# Fitting a nanobody to a polar helical surface

How does a nanobody grip a surface rich in glutamine, serine and asparagine? Water already satisfies these side chains, so a binder must replace the hydrogen bonds it displaces. That is the problem at this largely helical site on an NlpC/P60 domain-containing protein from Cytophagales.

Target sequence: MNKYIVALASLTLFLASHHAFAQSKRKRKKQDISLVIQTAQSYTGTPYKYGGTGHSGIDCSSLIQNSFSQAGYAIPRTSKDQSKYGKKVGWNRLKPGDIVFFKFKEKRNKWYHSGLITSVDRDHIYFVHASSSRGVVQSDLYADYYKSRVKTFRRVIK

Starting nanobody: ELQLVESGGGLVQAGGSLTVSCAASGFTFGAYAMGWSRQAPGKERELVAMILGNGRAKYADTVEGRFTISRDNAKNTLYLQMNSLKPEDTAMYYCVAWNSSVTSFSAAFFDYWGQGTQVTVSG

Co-folded model of the target and the binder:
């Protein structure tokens, strides 16, 4: 076989192998993010319980931890530690699967709260979280109450 | 409400093979981690294999290399293929499911489990 034909065929196989590998990695990442979101949404309606970890009652950081555990990712238990974990993300780069962290200030105390971004579009950024008053619900990050209290965003699945 | 029903248990000779299965109903199967927990007479329960909704599987040291866990999310079915069986594998095998805990082989908490299927290894 002509050495130039063999060299071209080898390059073609190499490039095709790289393309297939990159597509497989992207599909796996999307599958993992989908599983995290699906897990968090399966808690919809679960009552809030401080320190709660399950379907009888759950807190904000346990909802996040359980959801990522279902896709094989270990993250810290508390919202404070979670807010320092993973890659920091800005408002203009938010994607489904990112974690939003809030800091609430009351007269006597400051509290951390967290939620999982489920969708991002021009008019809305939806997140699922364990609300102390409503249990596990979807909320809109663009609502003034939430938007004004955002502390940071984190990305676990890169 | 999730329901789990095991089948495929029985008597098998040492060195033999057996597949047990678990039919799941009443929920979104793909959103739950699944596993097999076994209990021999007079012993504590042991999670021997687990598989996540994305297909990632892990095994207890006692069965790694001999057991294979798999799931078919379209059929809502969980499987455990057991090869090179030993008398110490004799136990009641329970299908288990969870999404409310960070479960490991040393600290396992399950949301649901079935009635079990008996596997008896003679010889």
């Amino acid at each position: 076989m002509n050495k130039y034909i063999v060299a071209l065929a080898s390059l073609t196989l190499f490039l095709a192998s790289h393309h297939a590998f990159a597509q497989s990695k992207r599909k796996r990442k999307k599958q993992d993010i989908s599983l995290v979101i699906q897990t968090a949404q399966s808690y919809t309606g679960t009552p809030y319980k401080y320190g709660g970890t399950g379907h009888s009652g759950i807190d904000c950081s346990s909802l996040i931890q359980n959801s990522f555990s279902q896709a094989g990712y270990a993250i810290p238990r508390t919202s404070k530690d979670q807010s320092k974990y993973g890659k920091k993300v800005g408002w203009n780069r938010l994607k489904p699967g990112d974690i939003v962290f809030f800091k609430f200030k009351e007269k006597r105390n400051k509290w951390y709260h967290s939620g999982l971004i489920t969708s991002v579009d021009r008019d809305h950024i939806y997140f699922v979280h364990a609300s102390s008053s409503r249990g596990v619900v979807q909320s809109d990050l663009y609502a003034d109450y939430y938007k004004s209290r955002v502390k940071t965003f984190r990305r676990v699945i890169k | 409400e999730l329901q789990l029903v095991e089948s495929g248990g029985g008597l098998v000779q040492a060195g033999g093979s057996l597949t047990v299965s678990c039919a799941a109903s009443g929920f979104t199967f793909g959103a739950y981690a699944m596993g097999w927990s076994r209990q021999a007479p007079g012993k504590e329960r042991e999670l021997v294999a687990m598989i996540l909704g994305n297909g990632r599987a892990k095994y207890a040291d006692t069965v790694e290399g001999r057991f294979t866990i798999s799931r078919d999310n379209a059929k809502n079915t969980l499987y455990l293929q057991m090869n090179s069986l030993k008398p110490e594998d004799t136990a009641m095998y329970y299908c288990v499911a969870w999404n409310s805990s960070v479960t490991s082989f040393s600290a396992a908490f399950f949301d649901y489990w079935g009635q079990g299927t008996q596997v008896t290894v003679s010889g």

Every structure and outcome here is computed, with no affinity measurement behind it. Numbering runs sequentially along each chain, without an antibody scheme.

Initially, the binder's CDR1 loop meets target Q38 and Q70, CDR2 reaches target D32, L35 and A71, and CDR3 lies around target Y43, H55 and Q70. Each step edits the template, meaning the best design so far.

## S100G+S101Q

What happens when CDR3 loses one side chain and lengthens the next? S100G+S101Q scores above the starting design and becomes the template.

Binder G100 keeps the backbone hydrogen bond to target Y43 and trades target N66 for Q70. Where binder S101 only grazed the surface, Q101 rests against target Q65. Binder N99 also gains a bond to target Y43, and the V102 backbone one to target S69. Glycine's flexibility may let the loop settle, though neither edit is tested alone.

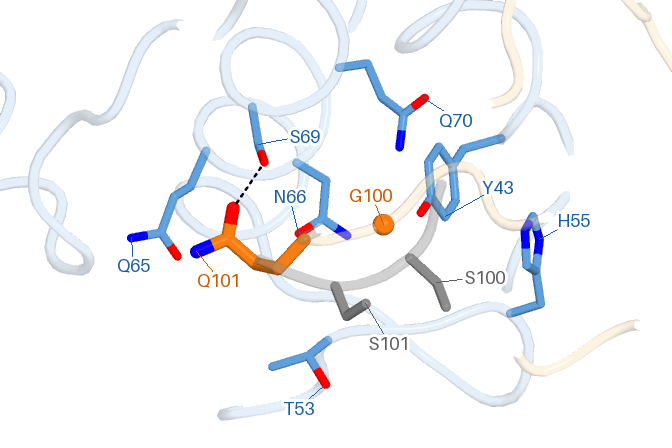
S100G+S101Q near target Y43, Q65 and Q70, with old side chains gray, new ones orange and target residues blue. The close-ups each come from a single predicted structure, whose polar contacts are dashed; some don't hold up in repeat predictions, and the text doesn't count them.

## N54Y+Y112N

Can an asparagine and a tyrosine trade places? N54Y+Y112N scores far below the template.

Binder N54 had hydrogen-bonded to target D32 and the A71 backbone, while binder Y112 only brushed target H55. The variant cannot be placed reliably. Losing the compact CDR2 amide is a plausible cause, but the edits are not separated.

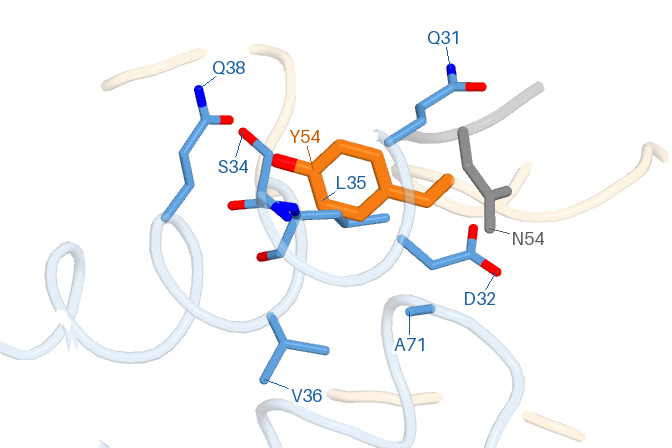
N54Y overlaid on the template's pose, near target D32, L35 and A71.

## F109D

Does replacing a CDR3 ring with an acid matter? F109D is predicted to be beneficial and is carried forward.

Neither residue makes a lasting target contact. Elsewhere, binder L52 now meets target Q70, and binder Q101 bonds to the target Q65 backbone. The effect is presumably indirect, and the contacts do not show how it arises.

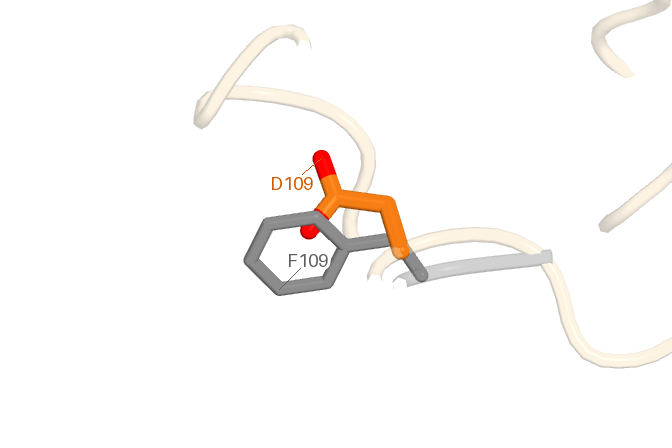
F109D, with no target residue close enough to draw.

## A31Y

How does a large aromatic fare in CDR1? A31Y scores below the template.

Binder A31 touches target Q38 and bonds through its backbone to target T39. Tyrosine adds a hydrogen bond to Q38 but loses the one to T39, and binder Y112 no longer rests on target H55. The bulk may shift the fit enough to outweigh the new bond.

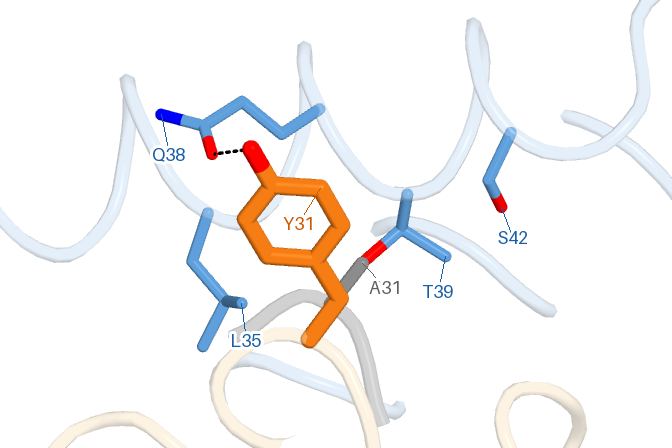
A31Y beside target Q38 and T39.

## N99V

What if a CDR3 amide becomes a hydrocarbon of similar size? N99V is predicted to be deleterious.

The binder's N99 side chain hydrogen-bonds to target S42, Y43 and H55. Valine nestles against target T39, Y43 and H55 and keeps the backbone bond to Y43, but its side chain cannot hydrogen-bond. Filling this polar space is apparently not enough.

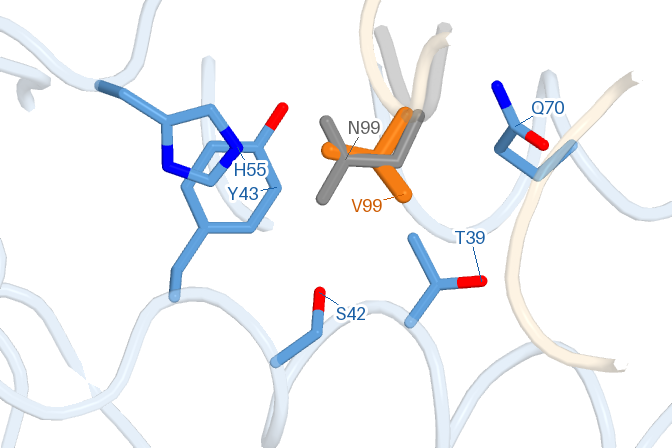
N99V among target T39, S42, Y43 and H55.

## L52G+W98S

What follows from shrinking two hydrophobic residues? L52G+W98S scores far below the template.

Binder L52 had covered target Q70 and A71, while binder W98 leaned on target H55 and made a backbone bond to Q70. No dependable arrangement emerges for the variant. Too much nonpolar contact may be gone, but each edit's share is unknown.

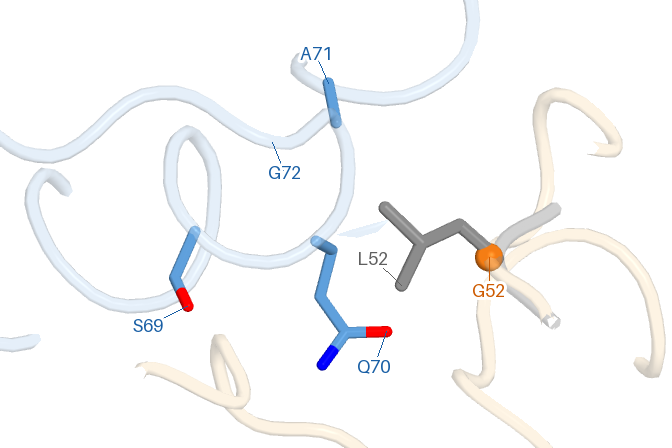
L52G superimposed on the template's pose, near target Q70 and A71.

## W98T+Y112F

How does threonine at 98 do alongside phenylalanine at 112? W98T+Y112F scores above the template and replaces it.

Binder T98 gives up tryptophan's contact with target H55 but preserves the backbone bond to target Q70. Binder F112 stays against H55 without tyrosine's hydrogen bond. Meanwhile, binder Q101 exchanges its bond to the target Q65 backbone for bonds to the Q65 and S69 side chains. The tryptophan ring seems dispensable here, although the credit belongs to the pair.

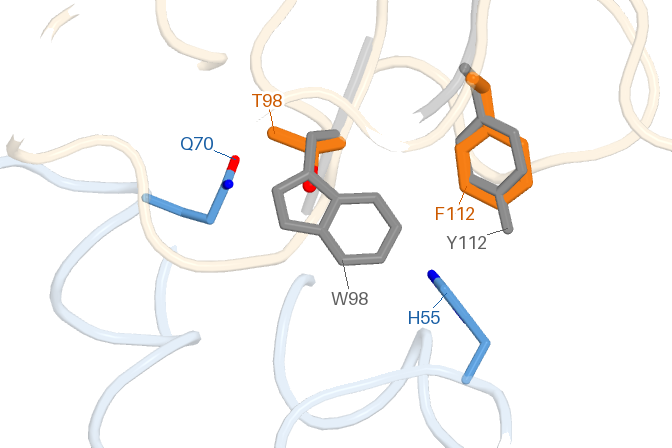
W98T+Y112F with target H55 and Q70.

## N99F

Does an aromatic ring suit position 99? N99F is predicted to be strongly deleterious.

Binder F99 touches target H55 and retains the backbone bond to target Y43, but asparagine's side-chain bonds vanish. Binder G100 also loses its bond to Y43, and binder F112 its contact with H55. Phenylalanine probably adds crowding to the loss of polarity seen with valine.

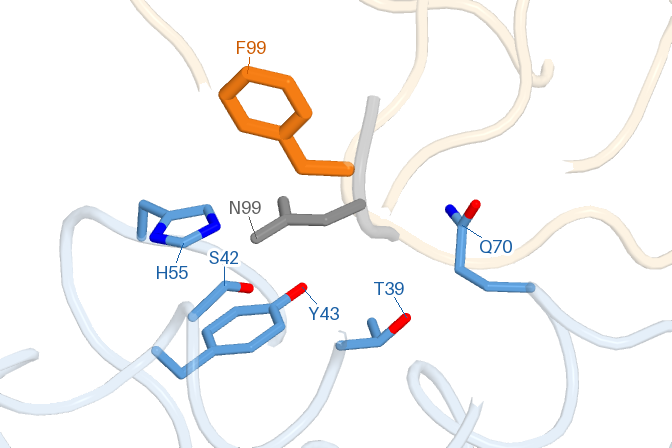
N99F near target S42, Y43 and H55.

## R56V+N99W

What about tryptophan at 99, with valine at 56? R56V+N99W scores far below the template.

Binder R56 had formed a salt bridge with target D32 and a hydrogen bond to the target A71 backbone. Valine can make neither, and tryptophan is unlikely to reproduce the bonds of binder N99. With no trustworthy placement of the variant, this reading rests on the old contacts.

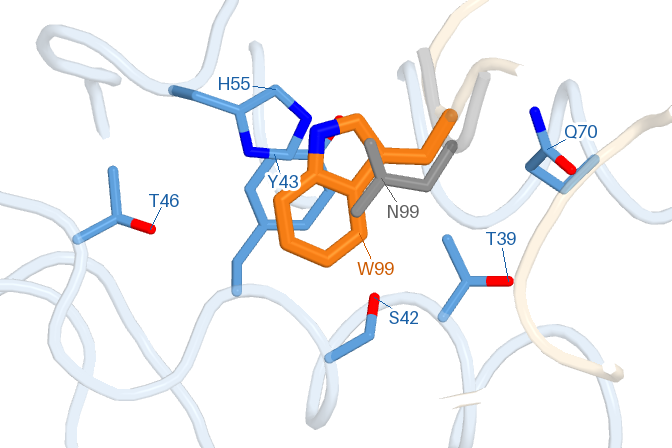
N99W laid over the template's pose, near target S42, Y43 and H55.

## N99R+G100N

Can larger polar residues serve at 99 and 100? The prediction for N99R+G100N is strongly deleterious.

Binder R99 reaches the target S42 backbone but loses asparagine's side-chain bonds to target Y43 and H55. Binder N100 now bonds to Y43 through its side chain instead of its backbone. Polarity alone seems insufficient, perhaps because hydrogen bonds also demand suitable reach and direction.

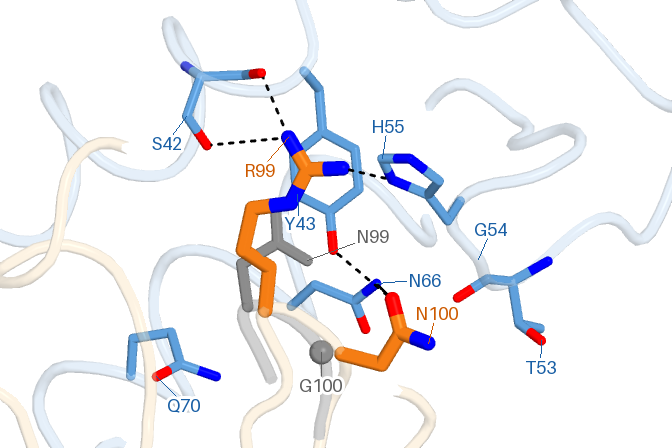
N99R+G100N among target S42, Y43, H55 and Q70.

## A31E+Q101F

What do an acid in CDR1 and a ring in CDR3 bring? A31E+Q101F scores far below the template.

Binder E31 still touches target Q38 but lacks the backbone bond to target T39. Binder F101 lies against target Q65 and S69, where glutamine had made hydrogen bonds. Covering polar groups without bonding to them may be costly, though either edit could dominate.

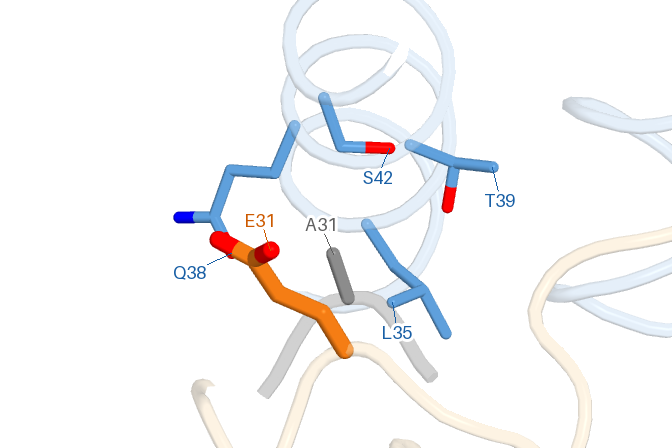
A31E beside target Q38 and T39.

## T28V+G53S

How much do modest edits at the rim matter? T28V+G53S is predicted to be strongly deleterious.

Both turn glancing contacts into closer ones: binder V28 with target Q38, and binder S53 with target L35. Binder Q101 loses its bond to target S69 but gains one to the Q65 backbone. These contacts do not explain so large a drop.

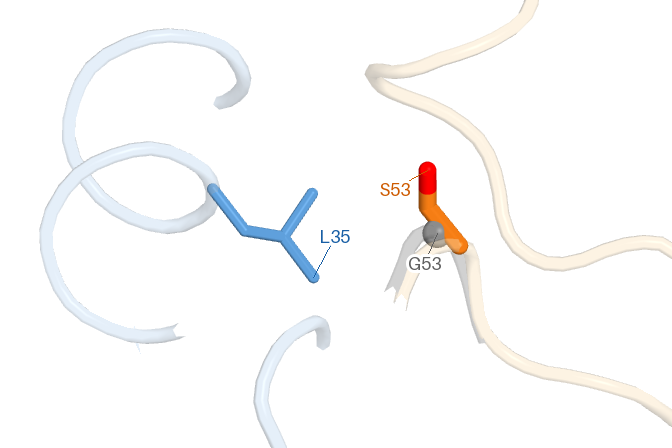
G53S next to target L35.

## T98E+G100T

Does CDR3 accommodate an acid and a branched residue? With T98E+G100T, the design scores far below the template.

Both positions keep their backbone bonds to target Q70. Binder T100 meets target N66 but loses glycine's bond to target Y43, and binder Q101 stops bonding to target Q65 and S69. Branching at 100 may distort the loop, and the new charge could also contribute.

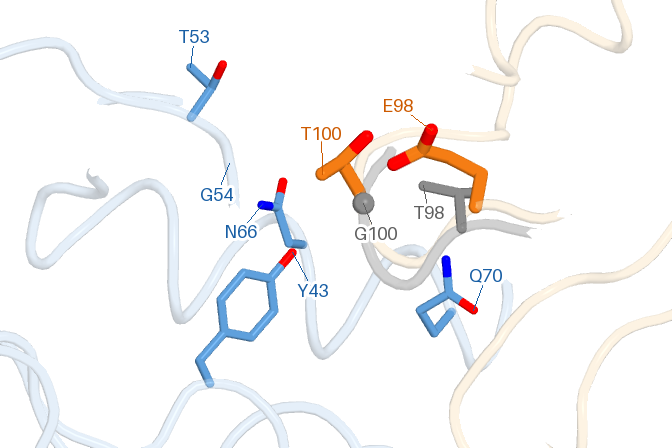
T98E+G100T near target Y43, N66 and Q70.

## G100R+F112Y

What if arginine enters at 100 and tyrosine returns at 112? G100R+F112Y is predicted to be strongly deleterious.

Binder R100 keeps glycine's backbone bonds and reaches target G54, while binder Y112 only skims target H55. Binder R56 loses its salt bridge to target D32, and binder T98 its bond to target Q70. The cost may therefore lie partly beyond the edited positions.

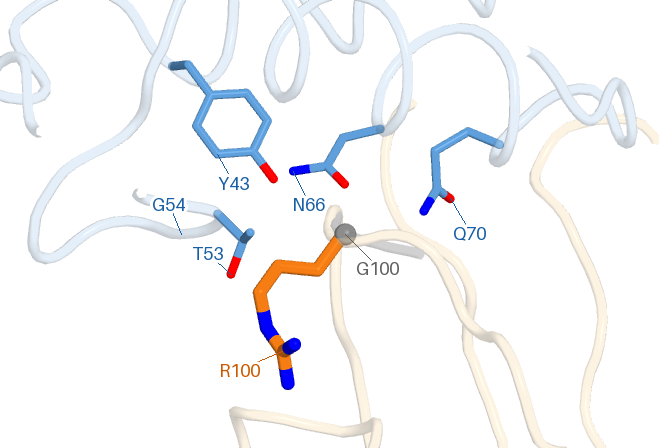
G100R near target Y43, G54 and Q70.

## A31N+T103S

How do small polar replacements fare at 31 and 103? A31N+T103S scores below the template.

Binder N31 makes only faint contacts, losing alanine's backbone bond to target T39. Binder S103 gives up threonine's light touch on target S69. Binder N99 and G100 also each lose a bond to target Y43, suggesting a looser fit overall.

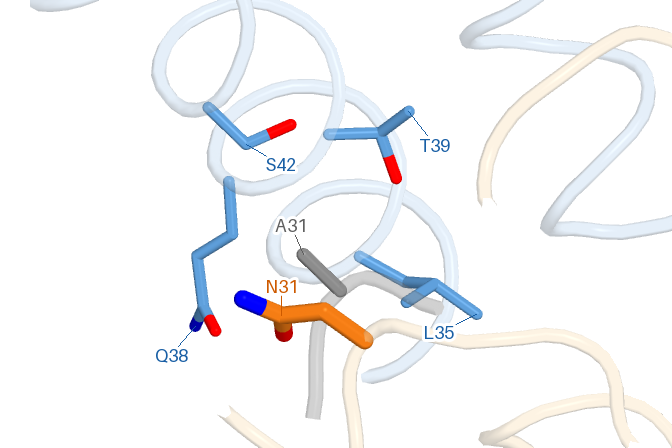
A31N near target L35, Q38 and T39.

## N54R+N99Y

Can longer hydrogen-bonding residues stand in for these asparagines? N54R+N99Y scores far below the template.

The pair removes the binder amides that bonded to target D32 and A71 from CDR2, and to target S42, Y43 and H55 from CDR3. The replacements may overshoot those partners, but the variant's position is too uncertain to assign new contacts.

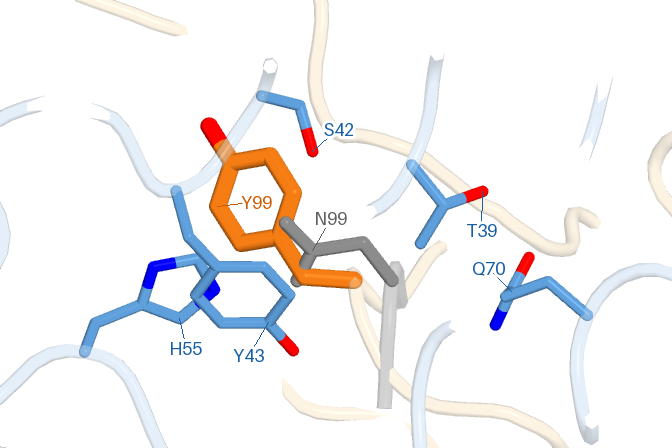
N99Y overlaid on the template's pose, near target S42, Y43 and H55.

## L52H+G100N

What comes of adding polar groups at 52 and 100? L52H+G100N is predicted to be strongly deleterious.

Binder H52 hydrogen-bonds to target Q70 but lacks leucine's contact with target A71, and binder N100 adds a bond to target Y43. In exchange, binder N54 loses its bond to A71, and binder Q101 and V102 lose theirs to target S69. The new bonds apparently do not repay those displaced.

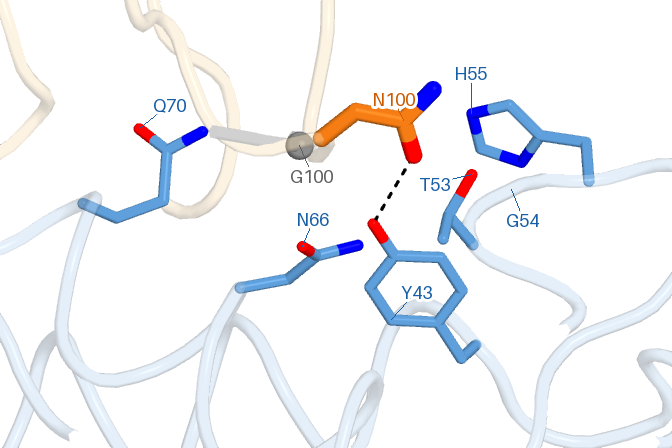
G100N near target Y43, N66 and Q70.

## Y32F+R56Y

What happens when CDR1 sheds a hydroxyl and CDR2 a charge? Y32F+R56Y scores far below the template.

Binder Y32 had only marginal contacts, whereas binder R56 paired with target D32 despite the nearby positive charge of target R28. No reliable complex is predicted. Loss of the salt bridge is a reasonable suspect, consistent with R56V+N99W, but position 56 is never edited alone.

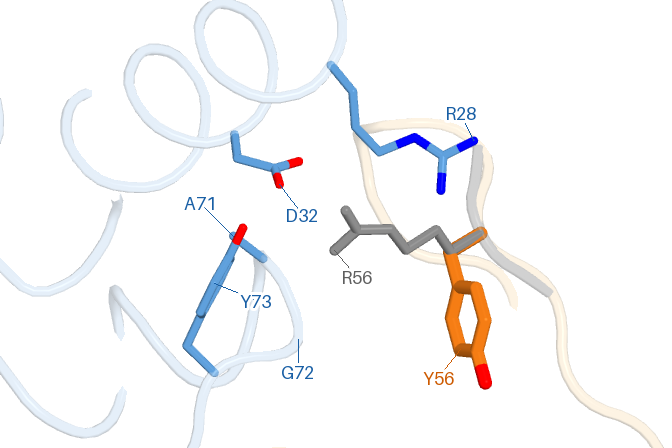
R56Y superimposed on the template's pose, near target R28, D32 and A71.

## W98T+S100G+S101Q+F109D+Y112F

The best design overall combines these edits. It scores far above the start, and its interface is predicted with confidence.

Final nanobody: ELQLVESGGGLVQAGGSLTVSCAASGFTFGAYAMGWSRQAPGKERELVAMILGNGRAKYADTVEGRFTISRDNAKNTLYLQMNSLKPEDTAMYYCVATNGQVTSFSAADFDFWGQGTQVTVSG

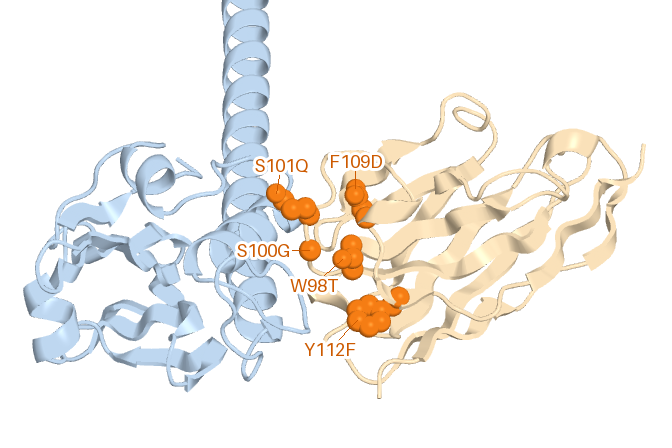
The final complex, with the target pale blue, the binder pale orange and side chains that differ from the start as orange spheres.

## What this target wants

The predictions favor a CDR3 that meets polar groups with well-placed amides and backbone. The clearest case is binder N99, bonding to target S42, Y43 and H55, where valine and phenylalanine each score lower as single edits. Paired edits support binder G100 beside target Y43 and Q70, binder Q101 against target Q65 and S69, and binder T98 together with F112, whose ring meets target H55. Away from the interface, binder position 109 favors aspartate over phenylalanine.

In CDR1, the predictions favor a small A31, with its backbone bonded to target T39. In CDR2 they favor nonpolar L52 over target Q70 and A71, with the binder's N54 amide and R56 positive charge facing target D32, although all the CDR2 evidence comes from pairs.

They disfavor added bulk at binder positions 31, 99 and 100, hydrophobic replacements for bonded amides, and new contacts gained at the expense of the existing hydrogen-bond network.